The target is a SnoaL-like protein from Actinomycetota, or possibly one domain of it. The binding site spans a helix near its N-terminus, the loop before that helix and neighbouring strand residues. The binder is a nanobody, numbered sequentially along its chain. All structures and binding effects described here come from computation rather than experiment.

Target sequence: MGDGNVGQEFLATQVQLLEAGDTAGLSQRYAEDAEFVRLDKVVRGRTGIKELFDAYLEQKPNIEQVEAVQITDDTVLYQAREQLDGREVWAVGTLVFVDGQVWRQSVAFIDR

Starting nanobody: EVQLVESGGGLVQAGGSLRLSCVASGITISDHFLAWYRQPPGNERDWVATIYKDDTNYADSVKGRFTVSRDNAKNTLYLQMNSLEPEDTATYYCWDLQTKIWGQGTLVTVSS

This is the structural model for those sequences.
């Protein structure tokens, strides 16, 4: 009977937006002051995050399986097996939500 | 092979109720993130509800009328739909995040 779980809603809709290539829609799920943290860079704000997703999609990602997910009231942790530019990787990431939007996200791509 | 098979759709008058079932094979649903979506005729597929462990979440348009649940012993996901409206007319799909597998869909038609 709670008001719902923002992480659940995000996961259900983000995968569909990603598969549709709707990076504008994806970026709107982020707070205006969101930071997306990768091992190689930090991207701030919705415009930069949209560009990050555009670049990600150019690598022709193939998400083979989401091996694990953990969801709390304001946090999502995931581990997925992916192919990026023909390389096999694990994508391990965490999202933190504030006021219904992603405020912070980190992702590590680890060679398999 | 992972399969999700929906059933329980049909024709119902406005104000009525239906319960949809989604029987899973090849996975154990108790540890999976599962969702219901629907595709109204001539429209895009919309998110309806999610369930992860004991937590559920619903689209605003169905809150208070629809209830998602599962029976782990039967490896089955359910969607109880009450107070149906013509706008609920759609093909309903279940979806598993971890495998990215969709069911075949079951048609629900709500007559005015």
């Amino acid at each position: 009977m709670g008001d719902g779980n923002v992480g659940q809603e995000f996961l259900a809709t983000q995968v569909q937006l990603l598969e549709a290539g709707d990076t504008a829609g994806l970026s709107q799920r982020y707070a205006e002051d969101a930071e997306f943290v990768r091992l190689d860079k930090v991207v701030r704000g919705r415009t930069g995050i949209k560009e990050l997703f555009d670049a990600y999609l150019e690598q022709k990602p193939n998400i083979e399986q989401v091996e694990a997910v953990q969801i709390t009231d304001d946090t999502v942790l995931y581990q997925a097996r992916e192919q990026l530019d023909g390389r096999e990787v694990w994508a391990v990431g965490t999202l933190v939500f504030v006021d219904g939007q992603v405020w912070r996200q980190s992702v590590a791509f680890i060679d398999r | 092979e992972v399969q999700l098979v929906e059933s329980g759709g049909g024709l119902v008058q406005a104000g009525g109720s239906l319960r949809l079932s989604c029987v899973a094979s090849g996975i154990t649903i108790s540890d999976h993130f599962l969702a219901w979506y629907r595709q109204p005729p001539g429209n895009e597929r919309d998110w309806v509800a999610t369930i992860y462990k004991d937590d559920t979440n619903y689209a605003d348009s169905v809150k208070g009328r629809f209830t998602v649940s599962r029976d782990n012993a039967k490896n089955t996901l359910y969607l109880q739909m009450n107070s149906l409206e013509p706008e609920d007319t759609a093909t309903y799909y279940c979806w598993d995040l971890q495998t990215k597998i969709w069911g075949q869909g079951t048609l629900v038609t709500v007559s005015s």

## Step 1: Position 52

Following the mutation of tyrosine 52 to phenylalanine, the binder is predicted to bind about as tightly as before. This CDR2 ring still packs against the target's Val69 and Ile71, but loses its contact with Gln8 and its hydrogen bond to the Val69 backbone. The hydroxyl appears dispensable, and the starting design is retained.

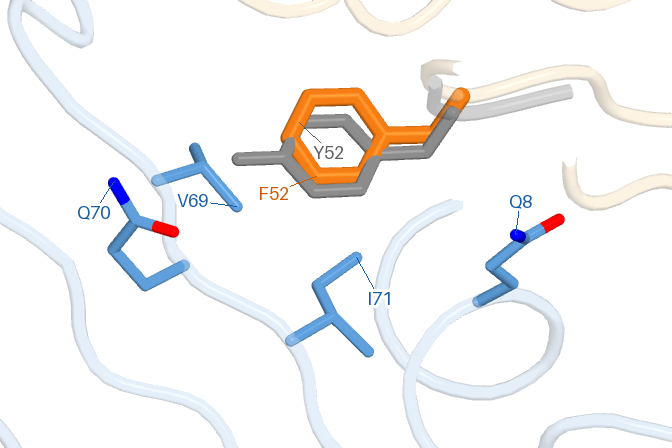
Tyrosine 52 (gray) to phenylalanine (orange), with target Gln8, Val69 and Ile71 in blue. Here and below, any dashes link polar atoms that lie close in one sampled model; the text counts only contacts that most of the models share.

## Step 2: Positions 52 and 55

When tyrosine 52 to leucine and aspartate 55 to glutamate are introduced, predicted affinity falls. Glu55 preserves a backbone hydrogen bond to target Gln8, whereas Leu52 reaches only Ile71. Leucine may cover the strand less well than a ring, although either mutation could be responsible. Neither is kept.

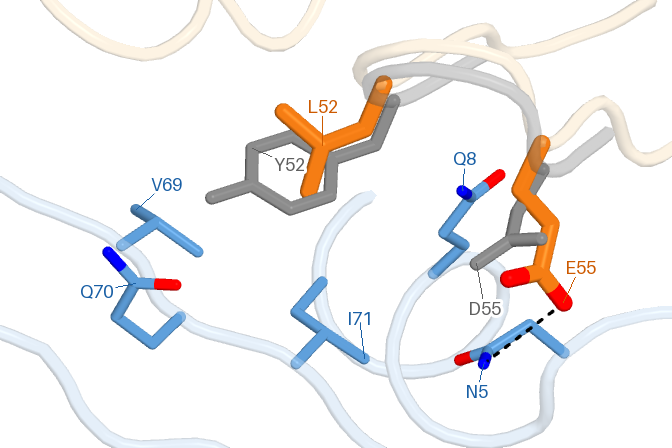
Tyrosine 52 to leucine and aspartate 55 to glutamate, near target Gln8, Val69 and Ile71.

## Step 3: Positions 33 and 51

Modelling suggests that, with phenylalanine 33 to threonine and isoleucine 51 to valine, the binder loses much of its affinity. No reliable complex emerges, and both are discarded. Phe33, in CDR1, bridges the target's helix and strand through Gln8, Leu11 and Ile71, while Ile51 only grazes Gln8, so losing the ring is the likelier cause.

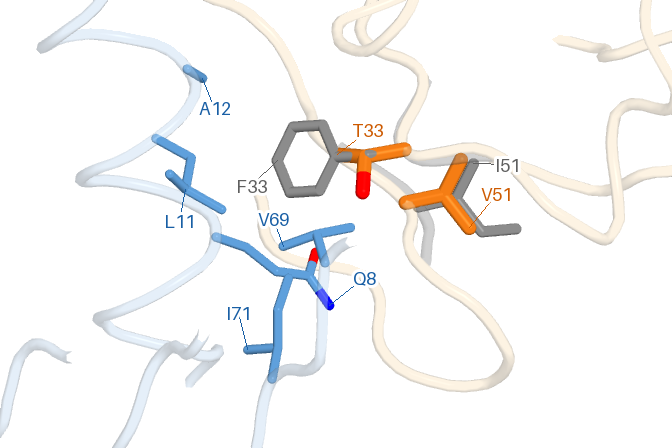
Phenylalanine 33 to threonine and isoleucine 51 to valine, overlaid on the earlier pose near target Gln8, Leu11 and Ile71.

## Step 4: Positions 33 and 97

Phenylalanine 33 to tyrosine and leucine 97 to tyrosine, placed in the best design so far, shift predicted binding very unfavorably. The variant has no dependable placement and is dropped. Both original residues meet nonpolar surface, with Leu97 of CDR3 resting on target Val66, so extra bulk or a buried hydroxyl could be costly at either position.

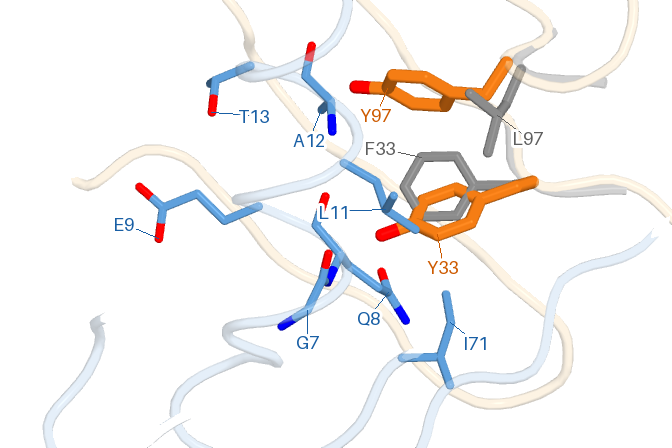
Phenylalanine 33 to tyrosine and leucine 97 to tyrosine, overlaid on the earlier pose near target Gln8, Leu11 and Ile71.

## Step 5: Positions 50 and 52

Following threonine 50 to valine and tyrosine 52 to phenylalanine, the binder is expected to bind more tightly, and both are carried forward. Val50 gives up threonine's hydrogen bond to target Gln8 and makes no consistent contact, while Phe52 packs as in step 1. Elsewhere, binder Arg45 gains a backbone hydrogen bond to target Gln16, while Lys100 loses its salt bridge to target Glu19 and Trp102 leaves Gln16. Since Phe52 alone was neutral, valine probably matters, though the contacts do not show why.

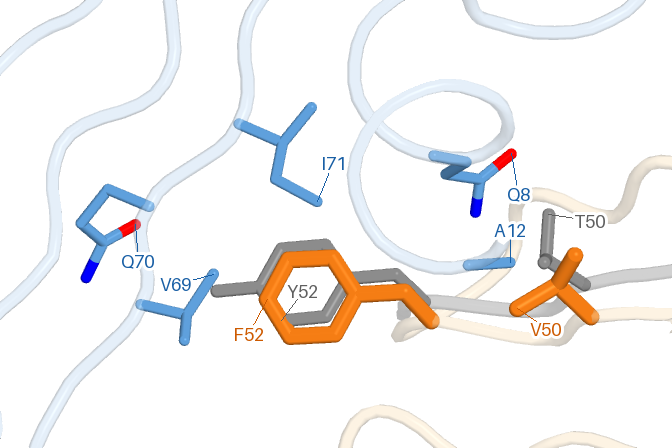
Threonine 50 to valine and tyrosine 52 to phenylalanine, near target Gln8, Val69 and Ile71.

## Step 6: Positions 55 and 57

When aspartate 55 to phenylalanine and asparagine 57 to methionine enter the binder, computed affinity falls sharply. The binding mode becomes uncertain, and the pair is rejected. Asp55 bonded through its backbone to target Gln8, while Asn57 packed on Gly4 and Gln8 and bonded to the Asn5 backbone. Large hydrophobic groups may fit this polar edge poorly.

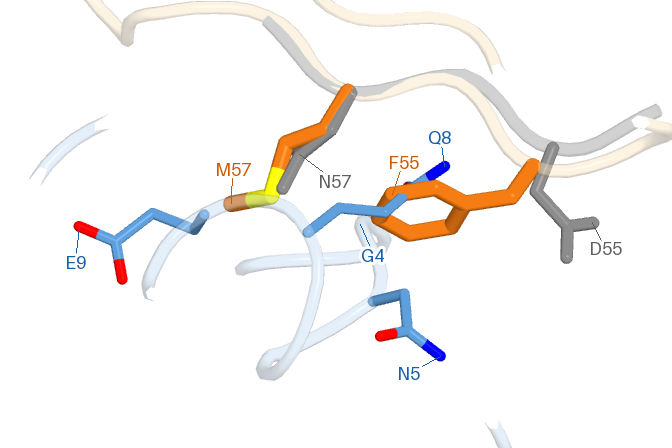
Aspartate 55 to phenylalanine and asparagine 57 to methionine, overlaid on the earlier pose near target Gly4, Asn5 and Gln8.

## Step 7: Position 98

Modelling suggests that, upon mutation of glutamine 98 to arginine, the binder roughly retains its affinity. Packing by this CDR3 residue moves from target Val66 to Gln65, but the hydrogen bond between its backbone and that of Val66 persists. Another long, polar side chain seems acceptable, although glutamine stays.

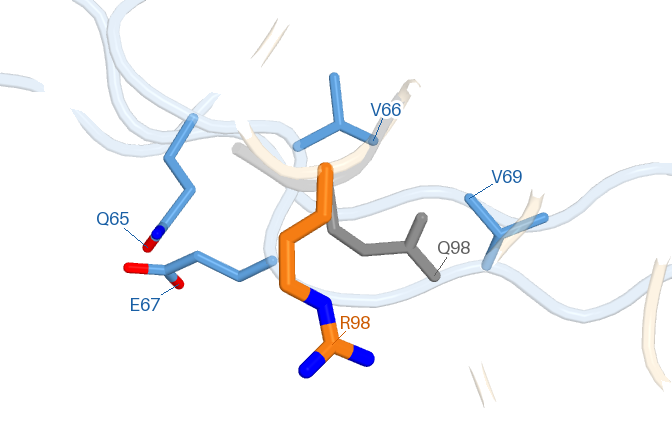
Glutamine 98 to arginine, beside target Gln65 and Val66.

## Step 8: Positions 52 and 57

Phenylalanine 52 to tyrosine and asparagine 57 to aspartate shift predicted binding unfavorably, and are set aside. Tyr52 regains its bond to the target's Val69 backbone, and binder Lys100 its salt bridge. Asp57, however, touches only target Gly4, losing Gln8 and the bond to Asn5. Because the two rings were comparable in step 1, suspicion falls on aspartate, which lacks asparagine's side-chain hydrogen-bond donor.

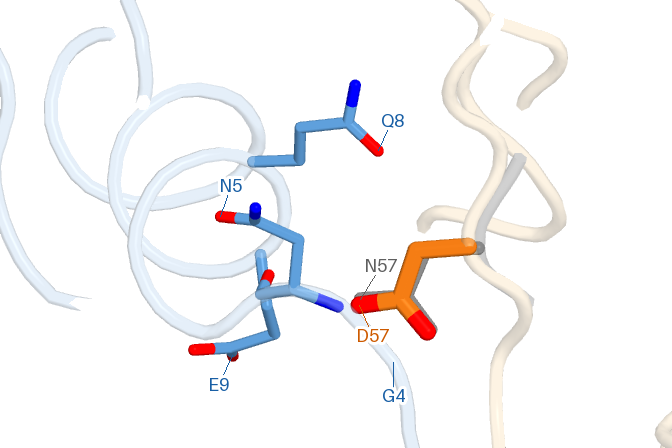
Asparagine 57 to aspartate, near target Gly4, Asn5 and Gln8.

## Step 9: Positions 33 and 97

Following phenylalanine 33 to glycine and leucine 97 to threonine, the binder is predicted to bind far less tightly, so neither is adopted. No trustworthy pose is found. Shrinking both side chains presumably leaves the target's Leu11, Val66 and Ile71 poorly covered.

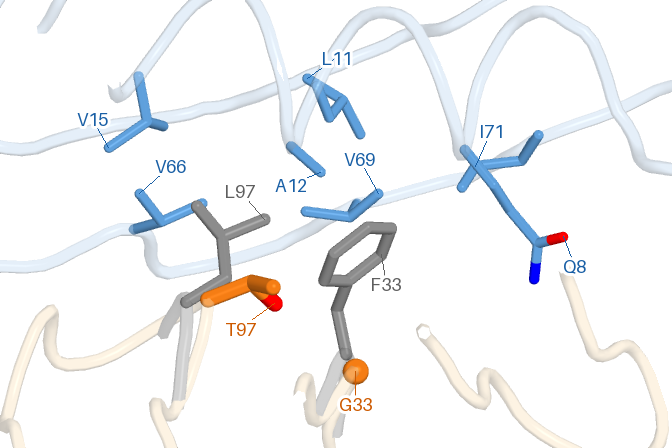
Phenylalanine 33 to glycine and leucine 97 to threonine, overlaid on the earlier pose near target Leu11, Val66 and Ile71.

## Step 10: Positions 51 and 97

When isoleucine 51 to lysine and leucine 97 to methionine are introduced, predicted affinity drops steeply and the pair is discarded. Met97 extends its packing from target Val66 to Leu11 and Val69, while Lys51 has no lasting contact. The contacts do not explain the loss. Position 51 usually faces a nanobody's core, where a charge could disturb CDR2.

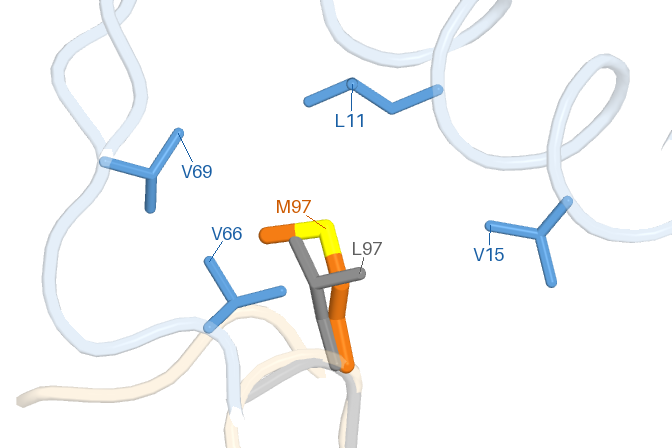
Leucine 97 to methionine, among target Leu11, Val15, Val66 and Val69.

## Step 11: Position 95

Modelling suggests that, upon mutation of tryptophan 95 to phenylalanine, the binder gains substantial affinity, giving a new best design so far. Both rings, at the base of CDR3, pack on target Val15. Binder Tyr37 now packs on target Ala12 and Val15, and Arg45 exchanges its bond to Gln16 for a salt bridge with Glu19. Although binder Gln98 and Lys100 each lose an interaction with the strand, the smaller ring may let the framework settle better against the helix.

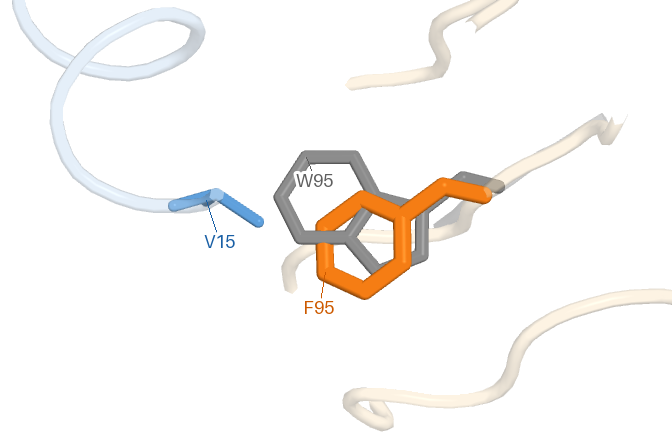
Tryptophan 95 to phenylalanine, beside target Val15.

## Step 12: Position 98

Glutamine 98 to isoleucine, placed in this design, shifts computed binding very unfavorably and is not kept. Ile98 preserves the backbone bond to target Val66 and packs against it, while binder Leu97 moves from Val66 to Leu11. These modest changes hardly account for the result, though a β-branched residue might strain the loop.

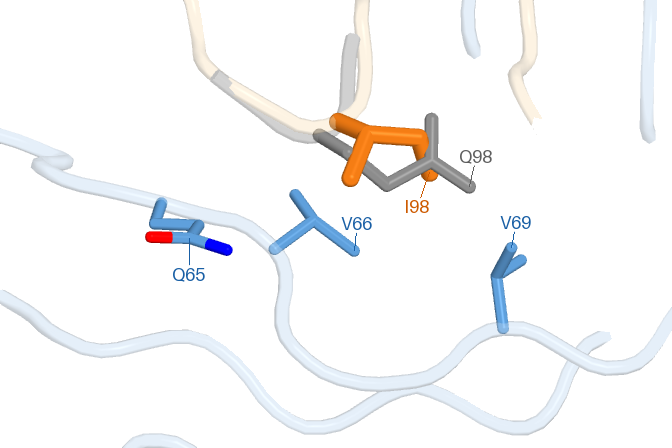
Glutamine 98 to isoleucine, near target Gln65, Val66 and Val69.

## Step 13: Position 33

Following phenylalanine 33 to serine, the binder is expected to bind much less tightly, and phenylalanine stays. The complex cannot be modelled with confidence. This lone mutation isolates the position, suggesting that a small polar group cannot replace the ring against target Gln8, Leu11 and Ile71.

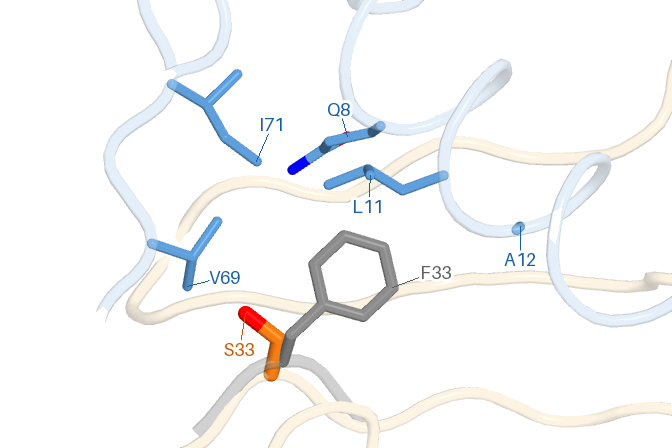
Phenylalanine 33 to serine, overlaid on the earlier pose near target Gln8, Leu11 and Ile71.

## Step 14: Positions 33 and 97

When phenylalanine 33 to histidine and leucine 97 to glycine are combined, predicted affinity falls a long way. The pose is unresolved, and both are rejected. Histidine offers a more polar ring to target Leu11 and Ile71, and glycine offers no side chain to Val66, so either could be responsible.

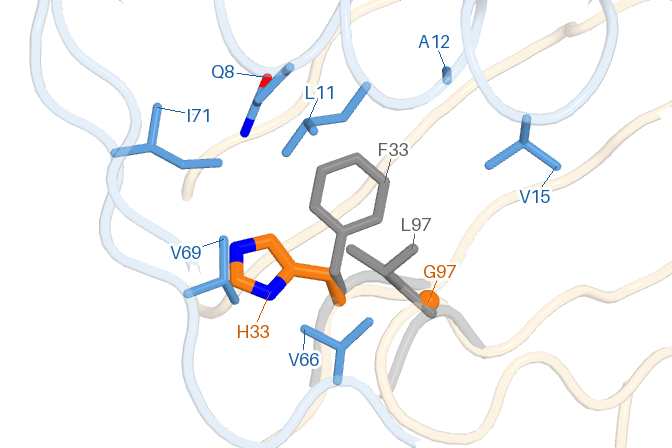
Phenylalanine 33 to histidine and leucine 97 to glycine, overlaid on the earlier pose near target Leu11, Val66 and Ile71.

## Step 15: Positions 53 and 97

Modelling suggests that, with lysine 53 to serine and leucine 97 to isoleucine, the binder loses considerable affinity, so neither goes forward. Ser53 in CDR2 loses lysine's hydrogen bond to target Gln70, and Ile97 merely brushes Ala12, Val15 and Val66. Leucine's shape may matter as well as its hydrophobicity, but the two effects cannot be separated.

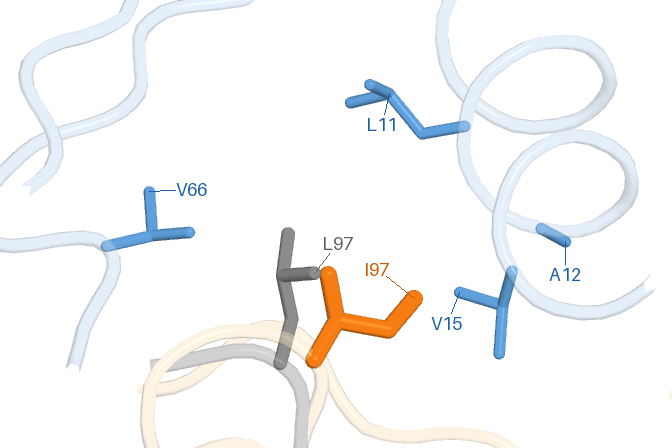
Leucine 97 to isoleucine, near target Ala12, Val15 and Val66.

## Step 16: Position 98

Glutamine 98 to glutamate shifts predicted binding very unfavorably and is discarded. The backbone bond to target Val66 disappears and the nanobody moves, losing contacts with target Gly4, Gln8 and Gln16. Repulsion from the target's nearby Glu64 is plausible, and would fit the tolerance of arginine here.

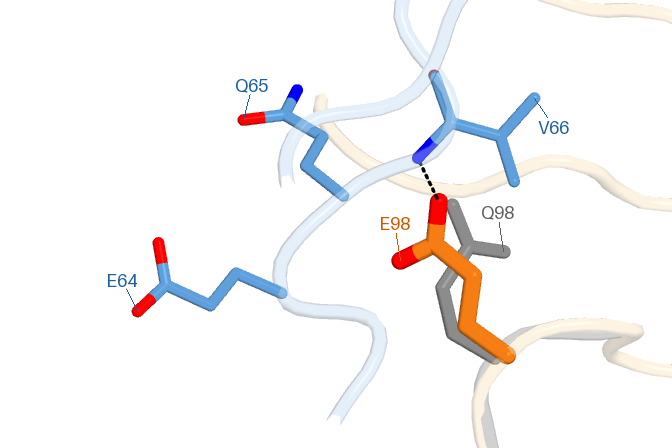
Glutamine 98 to glutamate, with the earlier binder overlaid on the new pose near target Glu64, Gln65 and Val66.

## Step 17: Positions 56 and 100

Following threonine 56 to leucine and lysine 100 to tyrosine, the binder is predicted to bind more tightly, and both are kept. Position 56 only grazes target Gln8 before and after. In CDR3, Lys100 packed on target Ile63 alone, whereas Tyr100 also covers Val15. This added nonpolar contact may outweigh the hydrogen bonds lost from binder Lys53 and Asp55, although neither mutation is tested alone.

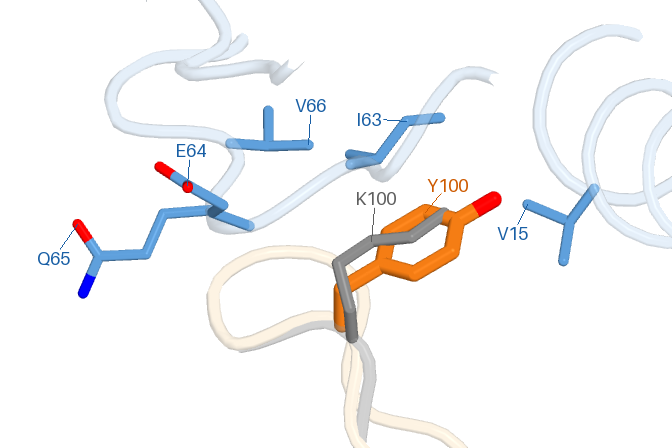
Lysine 100 to tyrosine, near target Val15 and Ile63.

## What the target wants from a binder

The best design overall carries Val50, Phe52, Leu56, Phe95 and Tyr100. Its modelled interface is confident, and its predicted binding is far stronger than at the start.

Final nanobody: EVQLVESGGGLVQAGGSLRLSCVASGITISDHFLAWYRQPPGNERDWVAVIFKDDLNYADSVKGRFTVSRDNAKNTLYLQMNSLEPEDTATYYCFDLQTYIWGQGTLVTVSS

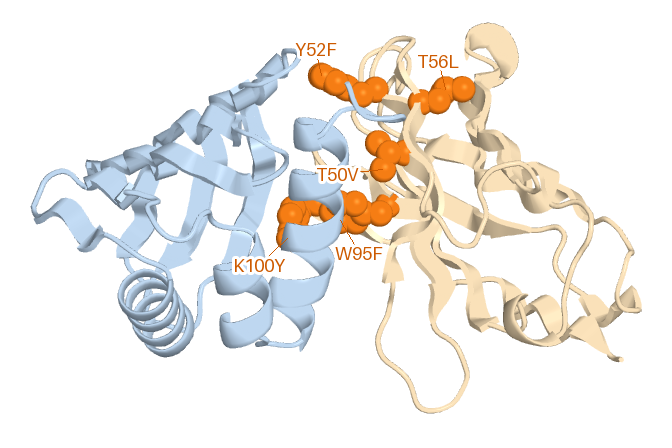
The final complex, with the target pale blue, the binder pale orange and the mutated side chains as orange spheres.

The predictions favor hydrophobic coverage of the target's helix and strand. Binder Phe33 covers target Leu11 and Ile71, a ring at 52 meets Val69 and Ile71, and Leu97 rests on Val66. Target Val15 is surrounded by binder Tyr37, Phe95, Tyr100 and Trp102, with phenylalanine clearly preferred to tryptophan at 95. Valine appears to suit position 50, and the binder's Trp47 lies along the helix.

At the edges, the models favor polar partners: binder Asn57 for the target's N-terminal loop, Arg45 for Glu19, and glutamine or arginine at 98, bonded through the backbone to Val66. They argue against serine at 33 and isoleucine or glutamate at 98. Other replacements of Phe33, and changes to Ile51, Asp55, Asn57 or Leu97, also warrant caution, though that evidence comes only from paired mutations.